The target is a ferredoxin from Chitinibacteraceae: MPAVTFVSEKLTSPLTVHGEPGQRLIEVVRDQVSAGTLPMSWRCGQGTCGACVVRLLHEGQPRPVHLSGIERNVLIRIGLMAPSAARDQPDSPELPRLACHVTLDRELFVYF

The starting binder is a nanobody (VHH): EVQLVESGGGLVQAGGSLRLSCVASGIDISRNLMAWYRQPPGNERDWVATIVRDYTFYADSVKGRFTVSRDNAKNTLYLQMNSLEPEDTATYYCWDSKADIWGQGTLVTVSS

The predicted pose of the binder on its target:
């Protein structure tokens, strides 16, 4: 079961939760925010797709990230990605992501 | 048994440097997401730094002054702390995500 570990200056300890393969990251985020364990409301207040922008890194063997056209276009629209940016990107914490477009398949570190 | 043991803390003048070590036994930390946290006296625990694969992340308050690193041959996590300030006074803990364990902590006191 893929683990998701959240780390932030807003947390006093890391928060690790386990999701299901194929589950979207936003579902995990919403569950933890609803439970009161994840303080992301300020970050989620940007309001573009009902998800928050996150920075993330997959644990284990590195492989490139492929952004869907929809995710890329939203990131461009909100000013976080250049209009000329490729859809294939390195797996890097410098790459902003939309939690609603991230599917769990590997262990994941999430910075917010 | 799995253990993390921190060391290297002590009393240091403001502007000084210390290097903390976190020696792991019973677990191979070479690929794990690991972090340093600190707990100032009378306050909640704060995130300091995280390492995963070749990436490092830092709290804003320590960026440019602290460096987290790992020596796989010695199964040891390090925190190099430079330009120390009195507000860096805390008990420093290392944490391993795979085992979800903490060390016992090492006290750093920075005098003005």
């Amino acid at each position: 079961m893929p683990a998701v570990t959240f780390v932030s200056e807003k947390l006093t300890s890391p928060l690790t939760v386990h999701g299901e393969p194929g589950q979207r990251l936003i579902e995990v985020v919403r569950d933890q925010v609803s439970a009161g364990t994840l303080p992301m409301s300020w970050r989620c207040g940007q309001g573009t797709c009902g998800a928050c922008v996150v920075r993330l890194l997959h644990e284990g063997q590195p492989r490139p990230v492929h952004l869907s056209g929809i995710e890329r276009n939203v990131l461009i629209r909100i000013g976080l990605m250049a209009p000329s940016a490729a859809r294939d990107q390195p797996d890097s914490p410098e790459l902003p992501r939309l939690a609603c477009h991230v599917t769990l398949d590997r262990e994941l570190f999430v910075y917010f | 048994e799995v253990q993390l043991v921190e060391s290297g803390g002590g009393l240091v003048q403001a502007g000084g440097s210390l290097r903390l070590s976190c020696v792991a036994s019973g677990i191979d930390i070479s690929r794990n997401l690991m972090a340093w946290y600190r707990q100032p006296p009378g306050n909640e625990r704060d995130w300091v730094a995280t390492i995963v694969r070749d990436y490092t992340f830092y709290a804003d308050s320590v960026k440019g002054r602290f460096t987290v690193s790992r020596d796989n041959a010695k199964n040891t996590l390090y925190l190099q702390m430079n330009s120390l300030e009195p507000e860096d006074t805390a008990t420093y803990y290392c944490w391993d995500s795979k085992a979800d364990i903490w060390g016992q902590g090492t006290l750093v006191t920075v005098s003005s």

The site on the target combines strand residues, including Val7, Leu57, His58, Phe109 and Tyr111, with loops around Glu9, Pro14, Glu59 and Pro93. Numbering runs sequentially along each chain and follows no antibody scheme. All structures and outcomes here are a model's predictions, plausible but untested. Each step modifies the current lead, initially the starting nanobody.

## Step 1

True or false: p.Val52Ile/p.Tyr55Leu/p.Trp95Tyr changes predicted binding very little. False; it deteriorates, and the starting design stays.

In the binder's CDR2, Val52 and Tyr55 touch target Leu57, and Tyr55 also reaches target Ser92 and Pro93. Trp95 in CDR3 rests on target Pro14. The variant cannot be placed reliably, and no single change can be blamed.

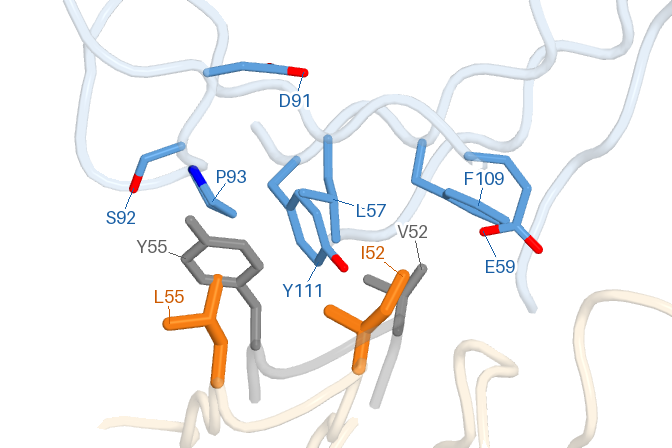
Changes p.Tyr55Leu/p.Val52Ile, with old side chains gray, new ones orange, and target residues including Leu57, Ser92 and Pro93 blue. These views use one predicted model apiece and draw its polar contacts as dashes; some don't hold up in repeat predictions, and the text doesn't count them.

## Step 2

What is the expected affinity change for p.Asn32Tyr? A decrease, so the change is dropped.

Binder Asn32, in CDR1, has no lasting contact with the target, and the tyrosine variant has no dependable bound structure. The contacts do not explain this loss.

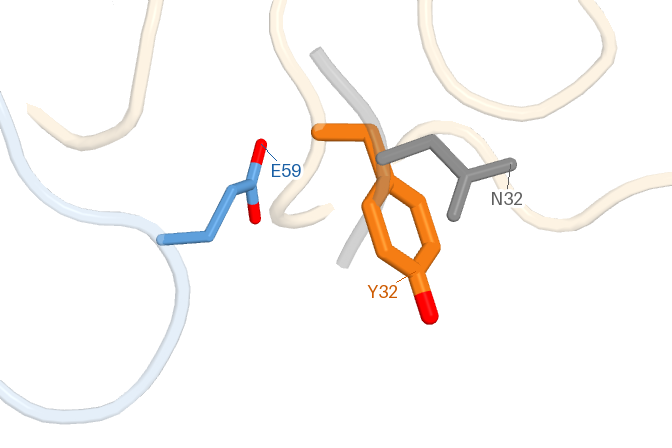
Change p.Asn32Tyr, with target Glu59.

## Step 3

True or false: p.Leu33Tyr would cost the binder some predicted binding. False; binding stays about the same, and the current lead keeps leucine.

Leu33 in CDR1 touches target Phe109. Tyrosine also reaches target Thr5, Glu107 and Leu108 and hydrogen-bonds to the Phe109 backbone, while binder Lys98 gains a salt bridge to Glu107. Extra contacts need not make a better design.

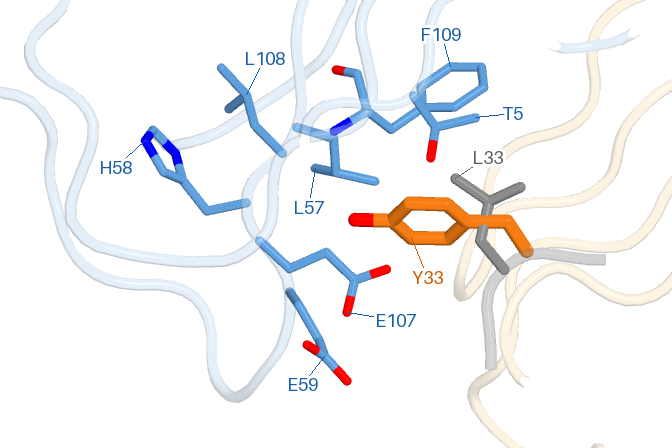
Change p.Leu33Tyr, with target Thr5, Glu107, Leu108 and Phe109.

## Step 4

Is p.Leu33His/p.Val52Phe/p.Arg53His something I'd regret ordering? No, predicted binding improves, and this becomes the current lead.

Binder His33 keeps the contact with target Phe109, adds Leu57 and Tyr111, and hydrogen-bonds to Tyr111, as binder Thr50 now does too. Phe52 touches target Leu57, as valine did. His53 in CDR2 makes no stable contact, giving up arginine's salt bridge to target Asp91 and its bonds to the His58 and Gly60 backbone. Engaging Tyr111 may outweigh those losses, though the three changes share the credit.

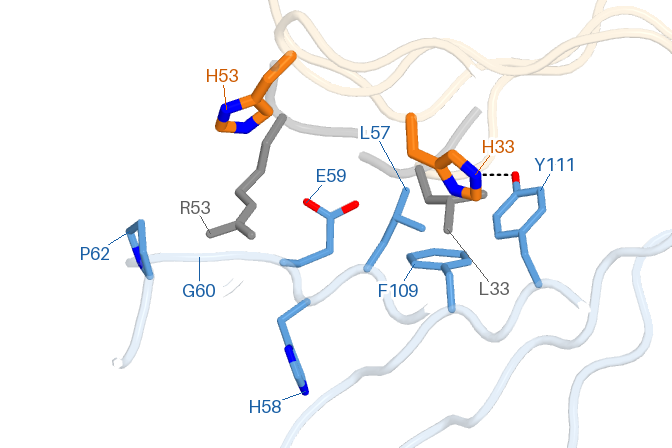
Changes p.Leu33His/p.Arg53His, with target Leu57, His58, Gly60, Phe109 and Tyr111.

## Step 5

True or false: compared with the current lead, p.Phe57Val makes little difference to modelled binding. False; it weakens, and phenylalanine stays.

Binder Phe57, in CDR2, lies against target Leu57, Pro93 and Tyr111. Valine keeps Pro93 and Tyr111, but among other shifts, binder His33 loses its packing with Tyr111 and Trp47 leaves target Glu9. The short, branched side chain may fill this space poorly.

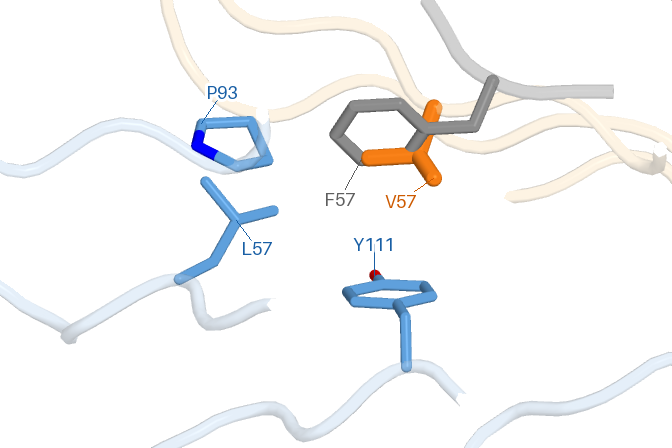
Binder change p.Phe57Val, with target Leu57, Pro93 and Tyr111.

## Step 6

How is affinity expected to change with p.His33Arg? It falls steeply, so histidine remains.

Binder His33 fits against target Leu57, Phe109 and Tyr111, with a hydrogen bond to the last. With arginine, no convincing complex emerges. A long, charged side chain probably suits this largely hydrophobic patch badly.

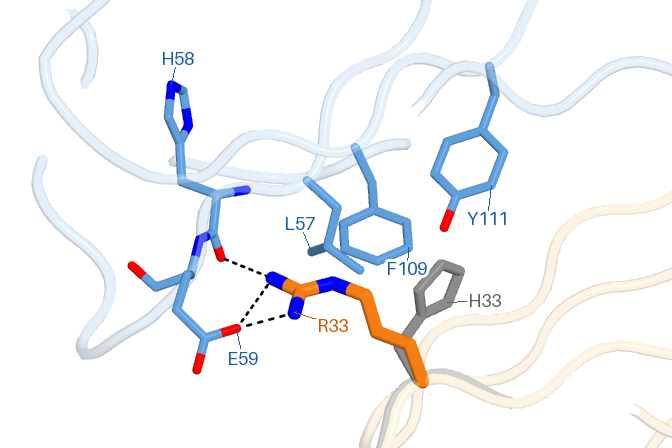
Change p.His33Arg, with target Leu57, Phe109 and Tyr111.

## Step 7

True or false: p.Thr50Pro/p.Phe52Val/p.Tyr55Leu would cost some predicted binding. True, a great deal, and the variant is set aside.

These CDR2 residues cover target Tyr111, Leu57 and the Ser92 to Glu94 stretch, respectively. Where their replacements sit is uncertain. Proline removes threonine's hydrogen-bonding hydroxyl and the other changes remove aromatic rings, any of which could matter.

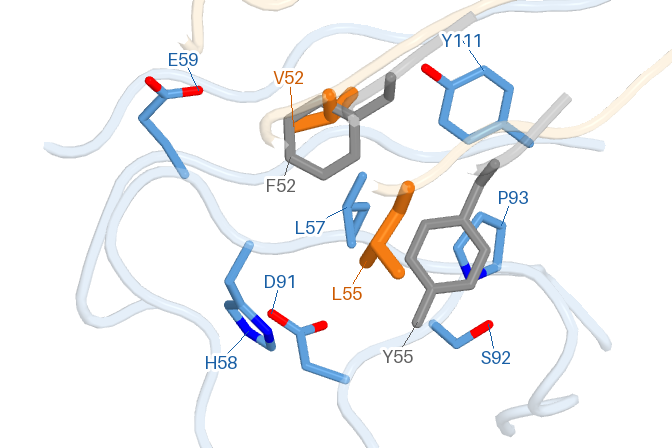
Changes p.Tyr55Leu/p.Phe52Val, with target Leu57, Ser92 and Pro93.

## Step 8

Would I regret ordering p.Thr50Glu/p.Tyr55Thr/p.Ser97Arg? Probably; computed binding gets much worse, and the current lead stands.

Charged residues replace binder Thr50, which bonds to target Tyr111, and Ser97 in CDR3, which touches target Phe109. The binder also loses its ring beside target Pro93. With no trustworthy bound arrangement, these effects cannot be separated here.

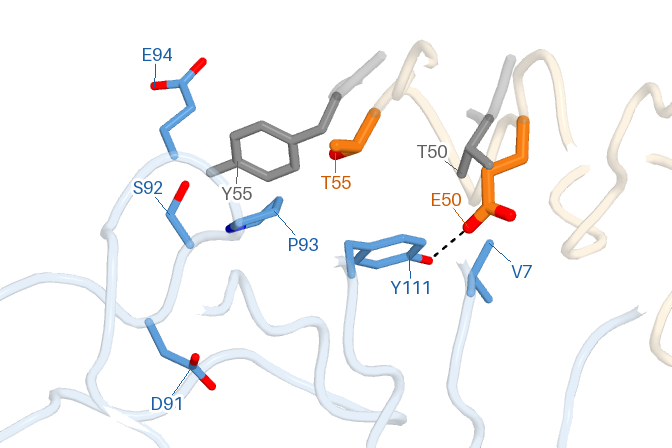
Changes p.Tyr55Thr/p.Thr50Glu, with target Ser92, Pro93, Glu94 and Tyr111.

## Step 9

True or false: p.Ser97Arg alone changes predicted binding very little. False; it deteriorates sharply, and serine is kept.

Small Ser97 sits against target Phe109, and the arginine variant finds no clear placement, perhaps for lack of room. This change could by itself account for the loss in step 8, though its companions may also do harm.

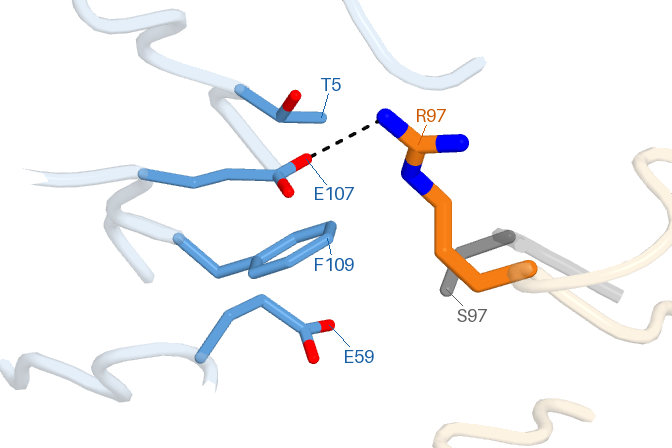
Change p.Ser97Arg, with target Thr5, Glu59, Glu107 and Phe109.

## Step 10

What is the expected affinity change for p.Phe57Leu? An increase, and the variant becomes the current lead.

The binder's new leucine keeps target Pro93 and Tyr111 and lets go of target Leu57. Valine touches the same residues yet fares worse, so these contacts do not explain the gain. Leucine may simply fit best, having more reach than valine and less bulk than phenylalanine.

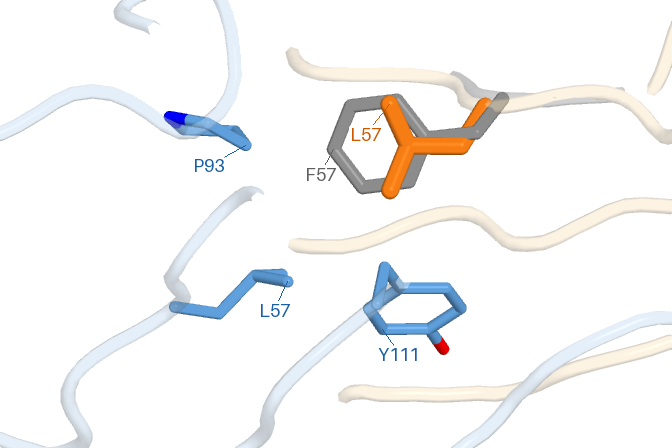
Binder change p.Phe57Leu, with target Leu57, Pro93 and Tyr111.

## Step 11

True or false: p.Phe52Val/p.Tyr55Leu/p.Leu57Phe would reduce modelled binding. True, by a wide margin, so none of it is carried forward.

This reverses step 10 while removing the binder's rings beside target Leu57 and the Pro93 loop. The new contacts cannot be read reliably. The changes at 52 and 55 also appear in step 7, which casts suspicion on them.

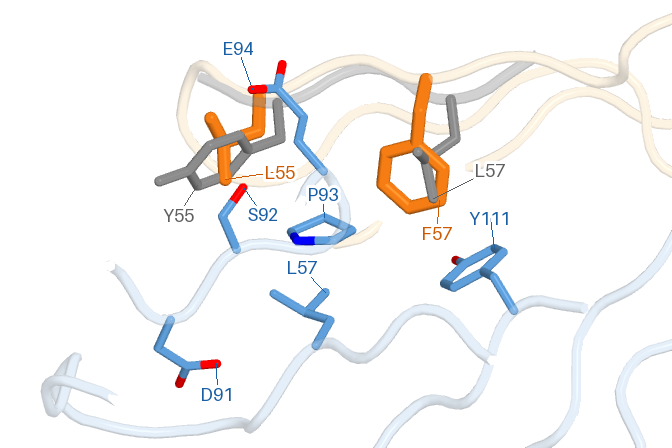
Binder changes p.Tyr55Leu/p.Leu57Phe, with target Leu57, Ser92, Pro93 and Tyr111.

## Step 12

Is p.Phe52Val on its own an order I'd regret? Probably; predicted binding is far worse, and the current lead is unchanged.

Valine still touches target Leu57, but binder His33 and Thr50 lose their hydrogen bonds to target Tyr111, and framework Trp47 loses contact with it. A ring at 52 may hold the binder in position to engage Tyr111.

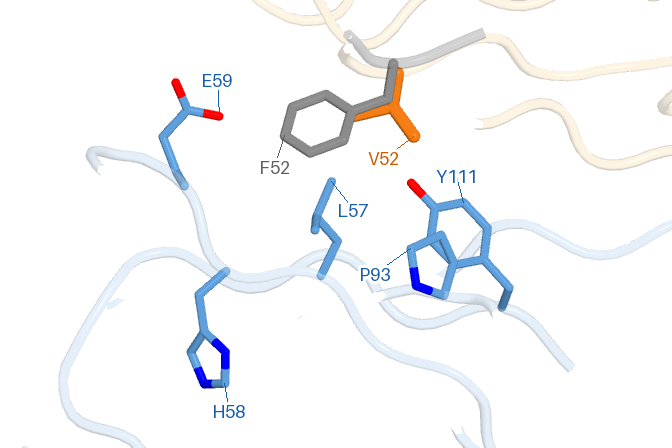
Change p.Phe52Val, with target Leu57, His58, Glu59 and Tyr111.

## Step 13

True or false: p.Phe52His leaves computed binding much as it is. False; it improves, giving a new current lead.

Histidine keeps target Leu57, adds Glu59 and Phe109, and hydrogen-bonds to the backbone of target His58. Binder Tyr55 trades target Glu94 for Leu57 and a bond to the Asp91 backbone. The likely advantage is a flat ring that can also satisfy a polar group at the edge of the hydrophobic patch.

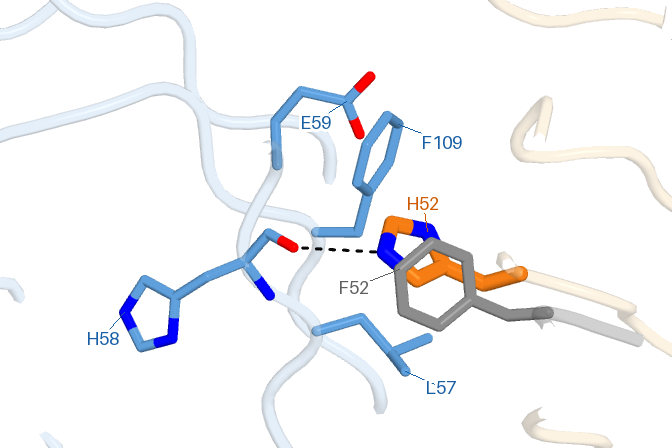
Change p.Phe52His, with target Leu57, His58, Glu59 and Phe109.

## Step 14

What should p.His33Asn/p.His52Asp/p.Tyr55His do to affinity? A decrease is predicted, so the current lead holds.

Binder Asn33 still bonds to target Tyr111 but no longer packs against it, and Thr50 loses its own bond there. Asp52 retains only target Leu57, while His55 lacks tyrosine's contacts with target Ser92 and Asp91. The lost hydrogen bonds may contribute, as may placing an acid near target Glu59.

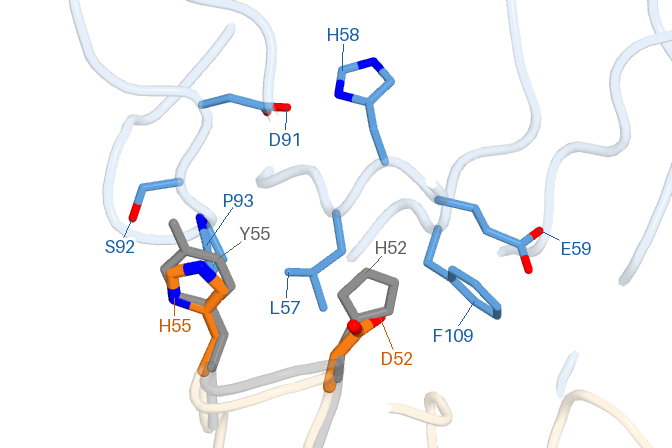
Changes p.Tyr55His/p.His52Asp, with target Leu57, His58, Glu59, Asp91 and Pro93.

## Step 15

True or false: p.Thr50Pro/p.His52Trp/p.Tyr55Pro would sacrifice some predicted binding. True; the loss is large, and the variant is discarded.

The replaced residues hydrogen-bond to target Tyr111 and the backbones of His58 and Asp91, respectively. The variant has no well-defined binding mode. The prolines could distort CDR2, and tryptophan may be too large a ring.

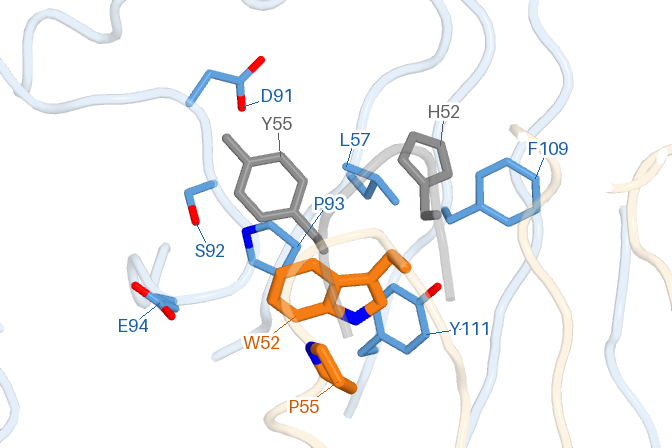
Changes p.His52Trp/p.Tyr55Pro, with target Leu57, Asp91, Pro93 and Phe109.

## Step 16

Would ordering p.His33Trp/p.Tyr55Gln/p.Ala59His be cause for regret? Probably; expected binding drops greatly, and the current lead remains.

Bulkier residues replace binder His33, beside target Phe109 and Tyr111, and Ala59 in CDR2, beside target Glu9. Glutamine removes the ring that rests on target Pro93. Crowding and lost packing are plausible causes, but the complex is too uncertain to tell.

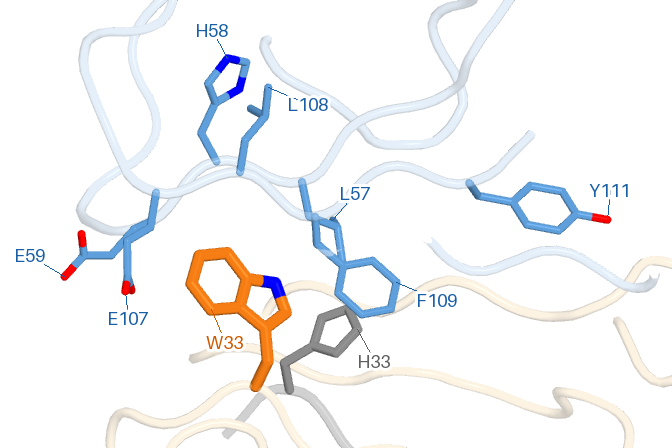
Change p.His33Trp, with target Leu57, Phe109 and Tyr111.

## What does this target want from a binder?

The best design is the one from step 13, p.Leu33His/p.Val52His/p.Arg53His/p.Phe57Leu relative to the start. It is predicted to bind far better than the starting nanobody, and its interface is modelled with confidence.

Its sequence is: EVQLVESGGGLVQAGGSLRLSCVASGIDISRNHMAWYRQPPGNERDWVATIHHDYTLYADSVKGRFTVSRDNAKNTLYLQMNSLEPEDTATYYCWDSKADIWGQGTLVTVSS

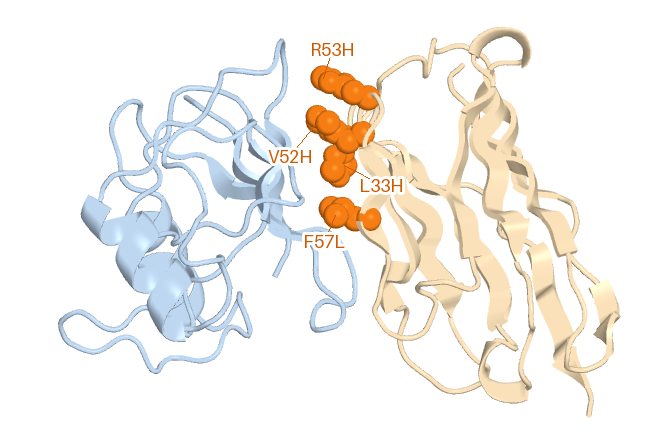
The final complex, with the target pale blue, the binder pale orange and side chains that differ from the start as orange spheres.

The predictions favor a binder that covers target Leu57, Pro93, Phe109 and Tyr111 while hydrogen-bonding in and around that patch. On the binder, this means His33 and Thr50 to engage Tyr111, a modest ring at 52, preferably histidine, and leucine at 57. Tyr55 appears worth keeping, although it and Thr50 are only ever changed alongside other residues. His53 makes no steady contact and has no demonstrated benefit of its own. Binder Tyr37, Glu44, Arg45, Trp47, Ala59, Asp60, Trp95 and Trp102 complete the interface along the target's Val7 to Pro14 stretch.

The predictions disfavor arginine at binder position 33 or 97 and valine at 52 or 57. Combinations that put proline in CDR2, or tryptophan at 33 or 52, also fare badly. Side-chain fit and well-placed hydrogen bonds seem to matter more here than simply adding contacts.